Researcher: A lone histidine marks one end of a largely helical, methionine-rich site on our target, the ribosomal processing cysteine protease Prp.

The target sequence is: MIEIYETSTSLAVNGHANAGVKGESVPCEAVTAMINMFVMGADHYQNIEYELESGHFYINTKQIVYVCDPILKALKLGLQSVAEAYPEYISYEKA

The starting design, a 92-residue minibinder, is: SEEEKEREIIKQADTAFELLIDLLEKIKKSKNLSEKERKFFLNLLEIIKFFLRIAQIIAEEDIKDEKAKEDIKKRAEIIIKEAEKLEKKLNS

The two are predicted to dock like this:
């Protein structure tokens, strides 16, 4: 299961929807692709600090400059969309 | 160095493009989609196209090697066009 937590200051994505036996590979690949594209896009405009490794992504969203807001919003909307479509594998909680 | 930053950008783009190509292929092969899955795929394709346009801007602004710059821009455009074809199929 992938667990996504958003607060006013952070976005965290943890776990694996490693459901090769049970589930579609599309949800996991969509999450991975969106995170990688976010990092590439945001890093263009600013030197971002984040944690990214197998089964873990974390970013303090207070560091994001105004011009990167659309890039961060695209990531959040994409993660919300995948969690809505695959609630058995992915959860999104906003605190 | 500027050369190392450029190589990093090229590596990031290669990784992203490989993930997207594989993802689009899986979407293309998906059968018997529920309305929920169809809506998700359409939303996902729009987000993918947005990010690919950002990648083209990055290539134009940050890559000095003209061959590498044009390669990234072209690869992004190809994936965008594939995404558009899938959108038409999903909406038909």
């Amino acid at each position: 299961m992938i667990e996504i937590y958003e607060t006013s200051t952070s976005l965290a994505v943890n776990g694996h929807a490693n459901a090769g036996v049970k589930g579609e590979s599309v949800p996991c690949e969509a999450v991975t692709a969106m995170i990688n594209m976010f990092v590439m896009g945001a890093d263009h405009y600013q030197n971002i600090e984040y944690e990214l490794e197998s089964g873990h992504f974390y970013i303090n969203t207070k560091q994001i400059v105004y011009v990167c807001d659309p890039i961060l919003k695209a990531l959040k909307l994409g993660l919300q969309s995948v969690a809505e479509a695959y609630p058995e594998y992915i959860s999104y909680e906003k605190a | 160095s500027e050369e190392e930053k450029e190589r990093e950008i090229i590596k990031q783009a290669d990784t992203a493009f490989e993930l997207l190509i594989d993802l689009l292929e899986k979407i293309k092969k998906s059968k018997n989609l529920s309305e929920k899955e169809r809506k998700f795929f359409l939303n996902l394709l729009e987000i993918i196209k947005f990010f690919l346009r950002i990648a083209q801007i990055i290539a134009e602004e940050d890559i000095k090697d003209e061959k590498a710059k044009e390669d990234i821009k072209k690869r992004a455009e190809i994936i965008i066009k594939e995404a558009e074809k899938l959108e038409k199929k999903l909406n038909s």

Modeller: The structures and outcomes here are all computed predictions, with no binding measurements behind them. Each binder mutant is made from, and compared with, the best design so far.

Researcher: If we make S30→Q, do we lose affinity?

Modeller: No, predicted affinity is kept. This loop serine has no lasting target contact, and glutamine only grazes the target's V26. With nothing gained, serine stays.

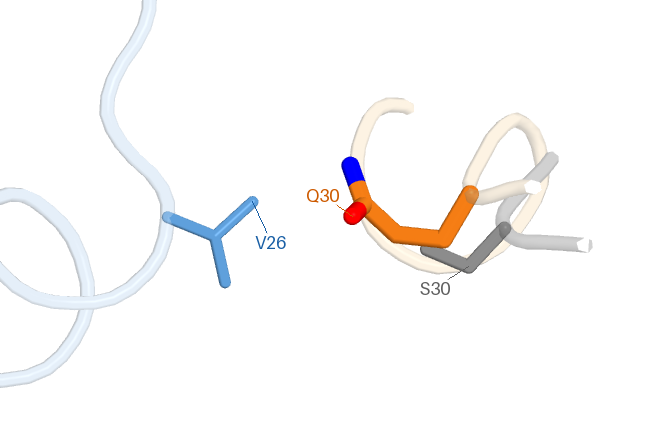
S30→Q beside target V26, with the old side chain gray, the new one orange and the target blue. These views use one predicted model apiece and draw its polar contacts as dashes; the text follows the consensus of the predictions, so the two can differ.

Researcher: Is this binder improved by D22→N + F51→M?

Modeller: It appears not; predicted binding worsens. On helix 1, asparagine removes a negative charge near the target's E29, which ought to ease repulsion. On helix 2, methionine keeps phenylalanine's contacts with target M37 and A74 but loses F38. That lost aromatic packing may be the cost, though the substitutions aren't separated.

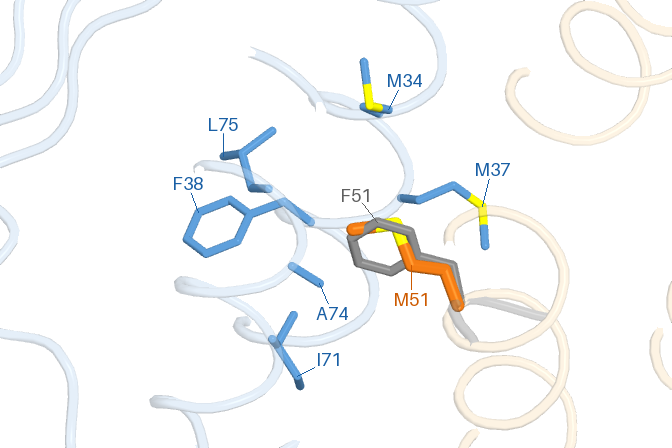
F51→M among target M37, F38, I71 and A74.

Researcher: I'm thinking about K36→A + E61→R. Worth it?

Modeller: Probably not; binding is predicted to fall. At one end of helix 2, alanine gives up lysine's hydrogen bond to the target's E84 backbone and its packing against A85. At the other, arginine loses glutamate's hydrogen bond and packing with target H44, and merely brushes Y45. Either loss could matter.

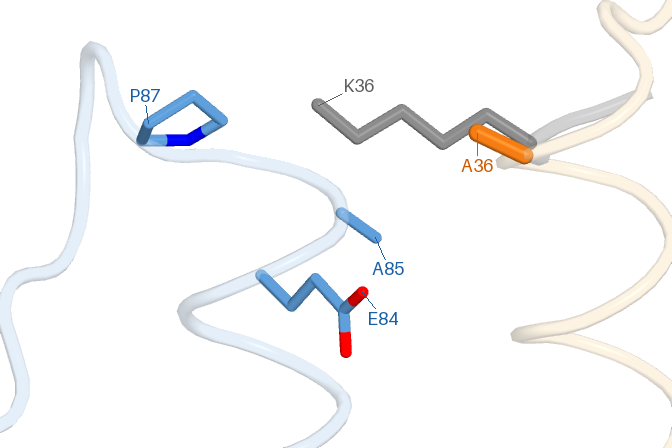
K36→A near target E84, A85 and P87.

Researcher: If we make L23→K, does affinity suffer?

Modeller: Yes, predicted affinity falls sharply. This helix 1 leucine rests against the target's V26 and A30. The mutant has no reliable bound arrangement, so its contacts are unknown, but burying a charge against those nonpolar residues is probably costly.

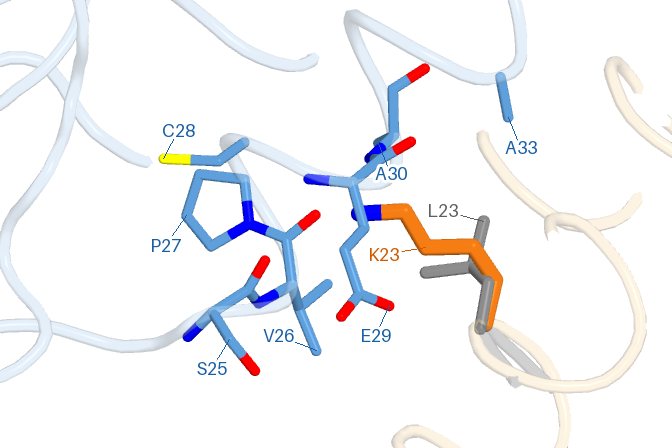
L23→K laid onto the earlier design's pose, near target V26, E29 and A30.

Researcher: Is the binder improved by F40→Y?

Modeller: It appears not; modelled binding weakens. From helix 2, phenylalanine nestles among the target's S81, V82, A85 and Y86. Tyrosine keeps only A85 of these, while touching and hydrogen-bonding to E84. Satisfying the hydroxyl seems to pull the ring out of its niche.

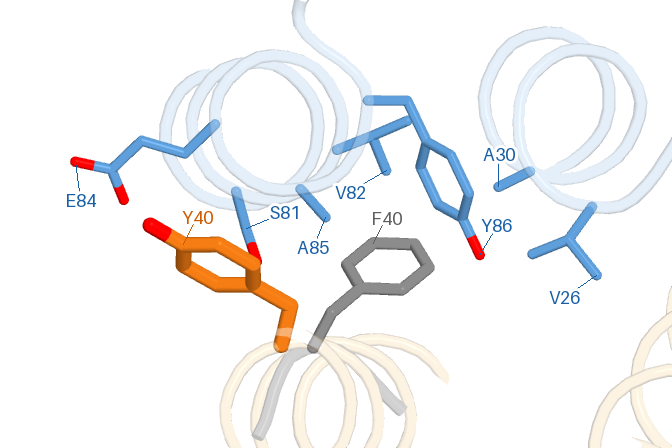
F40→Y among target S81, V82, E84, A85 and Y86.

Researcher: Would D62→E be worth it?

Modeller: Not for binding; no change is expected. This helix 2 aspartate hydrogen-bonds to the target's H44, whereas the longer glutamate leans against it. The trade looks even, and aspartate stays.

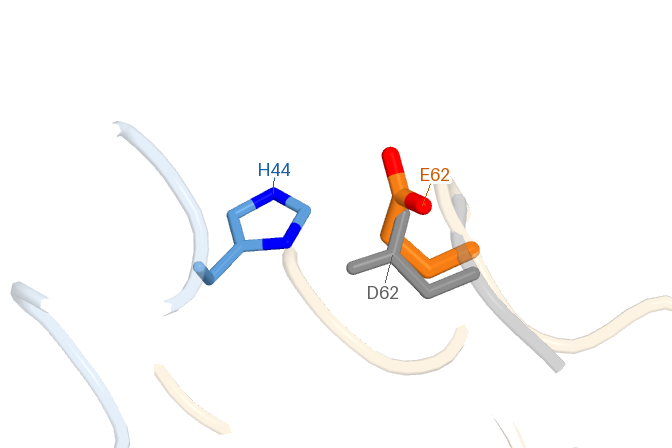
D62→E beside target H44.

Researcher: With E61→Y + D62→Q, do we lose affinity?

Modeller: Yes, predicted affinity falls. Glutamine keeps the hydrogen bond from position 62 to the target's H44 and adds packing, but tyrosine loses position 61's hold on that histidine. Suspicion falls on tyrosine, though it isn't tried alone.

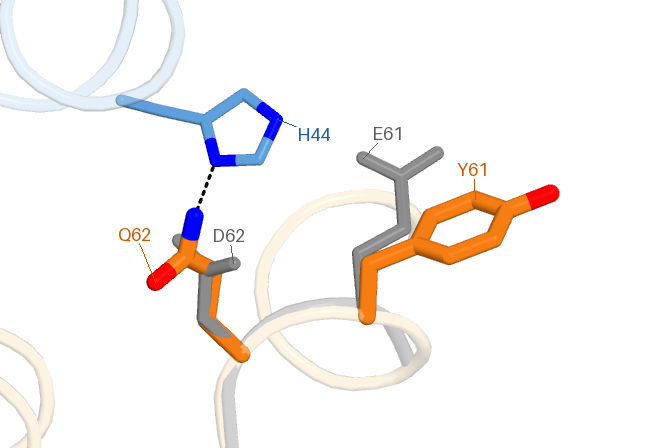
E61→Y + D62→Q beside target H44.

Researcher: Does E37→Q improve the binder?

Modeller: It appears so, with a large predicted gain. Glutamate on helix 2 hardly reaches the target's Y86, while glutamine settles against it. A neutral amide is probably easier than a charge to shield from water there. Elsewhere, binder N43 gains a hydrogen bond to target S81, and binder F51 and I54 meet target I71, although binder K36 slips off target A85. The whole helix may sit better. This becomes the best design so far.

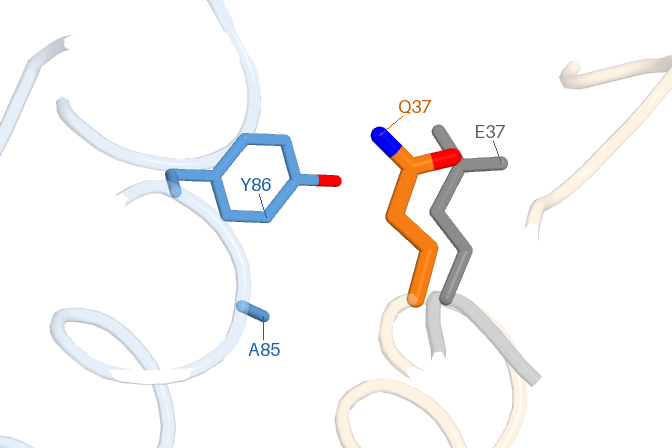
E37→Q beside target A85 and Y86.

Researcher: I'm considering K69→R. Worth it?

Modeller: Not for binding; the prediction is about the same. Neither side chain makes lasting contact with the target from this helix 3 position, so lysine stays.

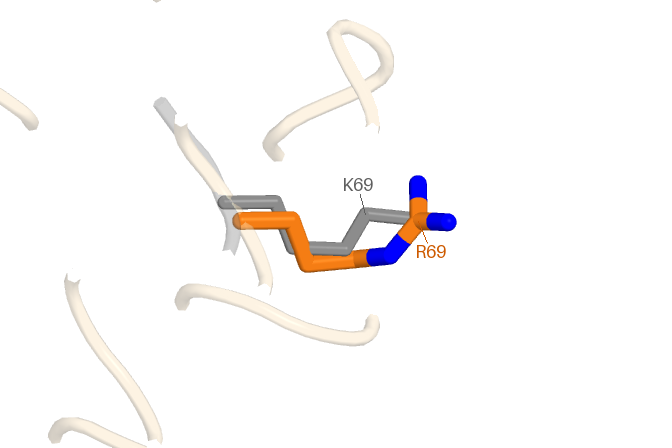
K69→R, with no target residue close enough to draw.

Researcher: If we make D22→I + Q37→Y, do we lose affinity?

Modeller: Yes, predicted affinity drops steeply. Isoleucine removes the like charge near target E29 but scarcely touches it, and tyrosine contacts target A85 as well as Y86. Other contacts shift both ways, with binder L19, F41 and F51 losing target N36, V26 and I71, respectively. These changes don't clearly explain so large a fall, or single out either substitution.

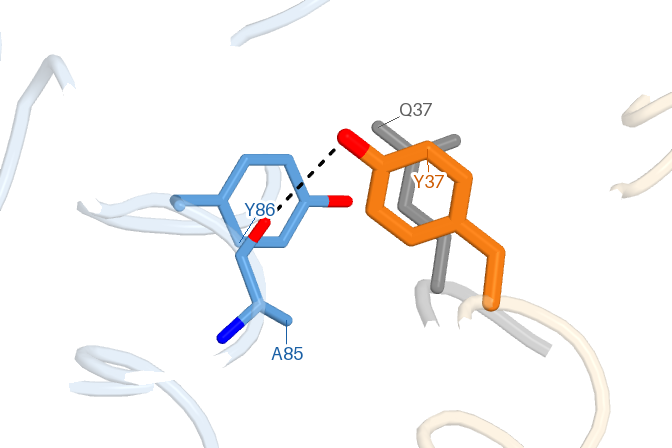
Q37→Y beside target A85 and Y86.

Researcher: Is this binder improved by A55→I + E61→D?

Modeller: It appears so; predicted binding strengthens. Both sit on helix 2. Alanine only skims the target's M40, whereas isoleucine has the nonpolar bulk to pack against it. Aspartate keeps glutamate's hydrogen bond and packing with target H44, using a shorter, less flexible side chain. Either could help, and both are carried forward.

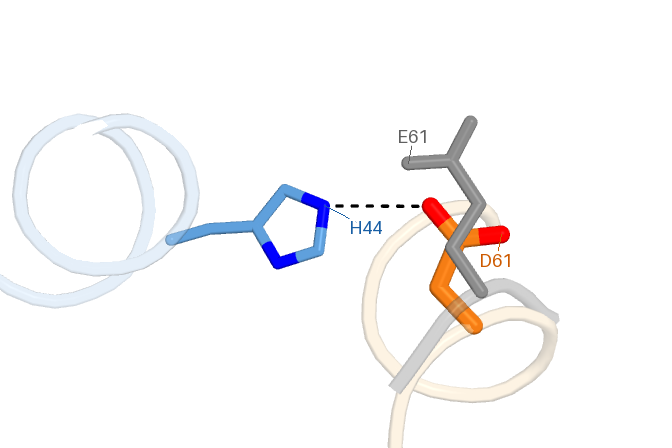
E61→D beside target H44.

Researcher: What about S30→Q on this newer design? Worth it?

Modeller: Not for binding; again no change is expected. Unlike serine, glutamine reaches the target's V26 and Y86, but apparently too lightly to matter. The loop keeps its serine.

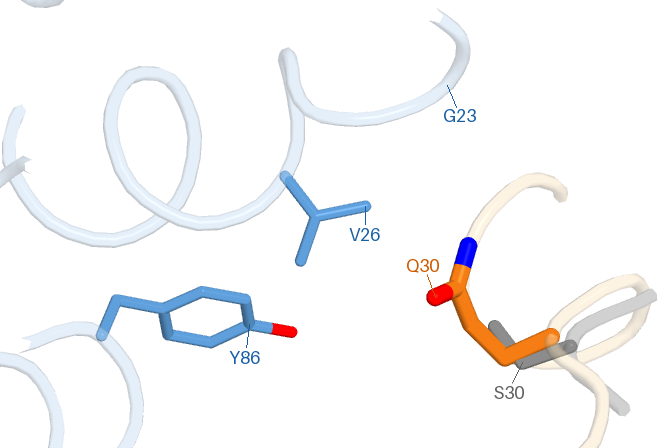
S30→Q near target G23, V26 and Y86.

Researcher: Does L44→P + F50→W cost us affinity?

Modeller: Yes, a great deal in the prediction. On helix 2, leucine covers the target's A30 and M34, and phenylalanine covers its P70, I71 and A74. The mutant can't be placed on the target with confidence. Proline lacks the backbone NH that a helix relies on and probably disrupts it, though the bulkier tryptophan could also contribute.

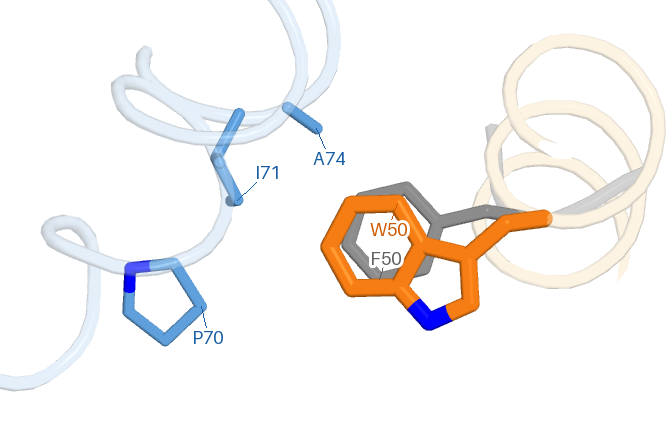
F50→W near target P70, I71 and A74.

Researcher: Is the binder better with K26→Y?

Modeller: It appears not; predicted binding is far worse. This helix 1 lysine hydrogen-bonds to the target's S25, forms a salt bridge with its E29, and lies along V26 and E29. Tyrosine retains only the V26 contact, suggesting that a ring cannot replace the positive charge and its polar interactions.

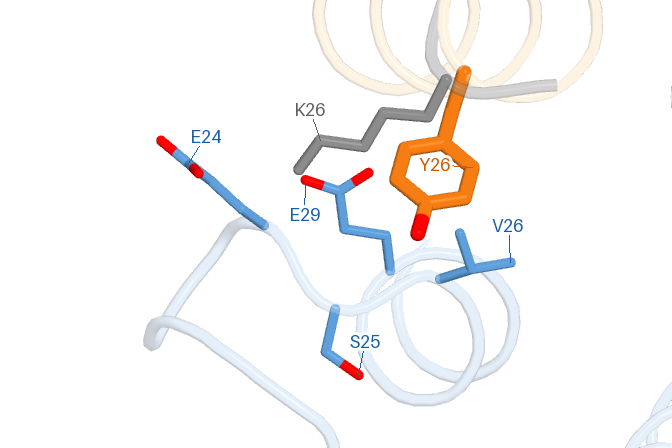
K26→Y beside target S25, V26 and E29.

Researcher: I'm thinking about A16→I. Worth it?

Modeller: Probably, yes. A gain in binding is predicted. Alanine on helix 1 only just reaches the target's M37, while isoleucine fits against its N36, M37 and M40. It seems to fill spare room beside the methionines, and it joins the best design so far.

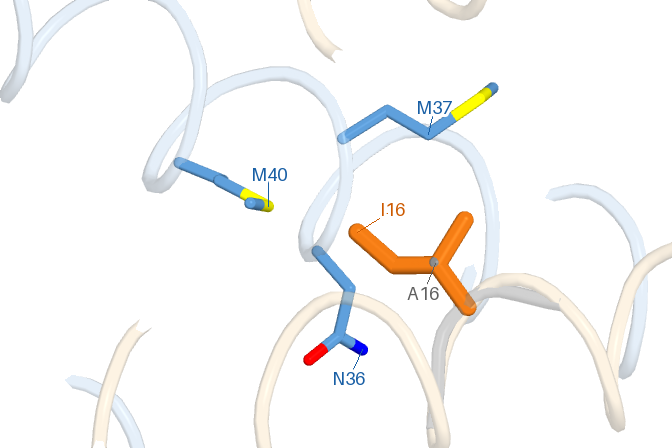
A16→I beside target N36, M37 and M40.

Researcher: If we make L20→W + F41→V, do we lose affinity?

Modeller: Yes, computed affinity falls. On helix 1, tryptophan keeps leucine's contact with target M37 and adds A33. On helix 2, valine loses phenylalanine's contact with target V26. Crowding at the first position or lost packing at the second could be responsible.

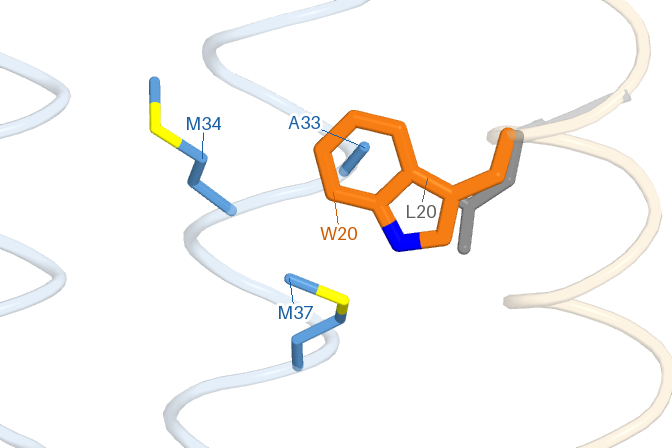
L20→W beside target A33, M34 and M37.

Researcher: Is this binder improved by F41→A?

Modeller: It appears not; predicted binding hardly changes, so phenylalanine stays. Alanine also loses the contact with target V26, which therefore looks dispensable. That points toward tryptophan as the trouble in the previous mutant, without proving it.

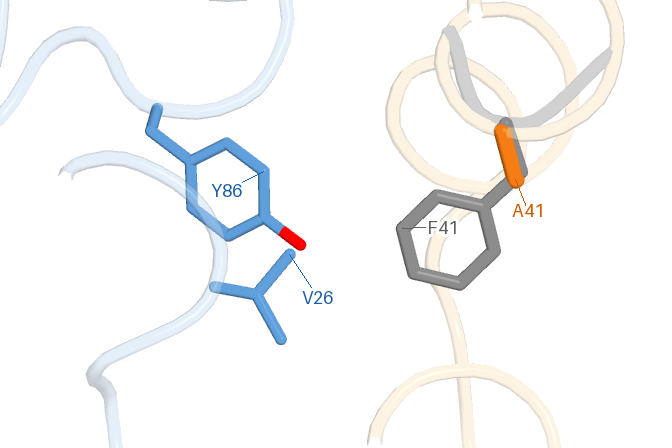
F41→A near target V26 and Y86.

Researcher: Which design comes out best overall?

Modeller: The one carrying A16→I + E37→Q + A55→I + E61→D. It is predicted to bind far better than the start, with a confidently modelled interface.

Its sequence is: SEEEKEREIIKQADTIFELLIDLLEKIKKSKNLSEKQRKFFLNLLEIIKFFLRIIQIIAEDDIKDEKAKEDIKKRAEIIIKEAEKLEKKLNS

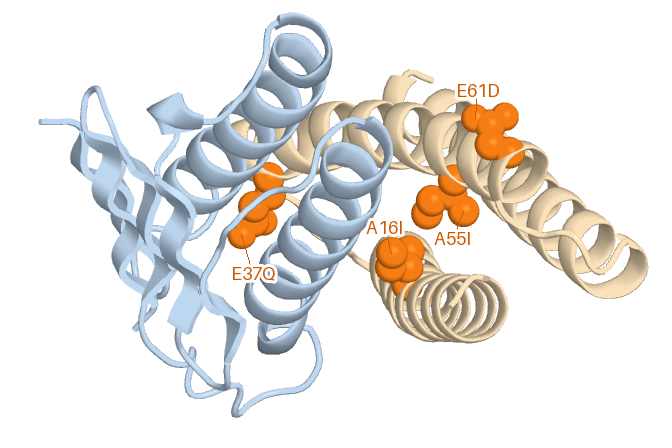
The final complex, with the target pale blue, the binder pale orange and side chains that differ from the start as orange spheres.

Researcher: So what does this target want from a binder?

Modeller: The predictions favor two intact helices presenting a closely fitted nonpolar face. Binder L23 and L44 cover the target's V26, A30 and M34, while binder I16, L20 and I55 meet its M37 and M40. Phenylalanine suits binder position 40, beside target V82 and Y86, and probably positions 50 and 51, around target I71 and A74.

Around that core, they favor specific polar partners: lysine at binder position 26 for target S25 and E29, neutral glutamine at 37 for target Y86, and side chains at 61 and 62 that stay in touch with target H44, as the aspartates do.

They disfavor a charge at binder position 23 and tyrosine at 26 or 40. Paired substitutions also cast doubt on proline at 44, tryptophan at 20 and large residues at 61, while the substitutions tried alone at 30, 41 and 69 offer nothing. Added bulk looks most useful where a small residue falls just short of a nonpolar patch on the target.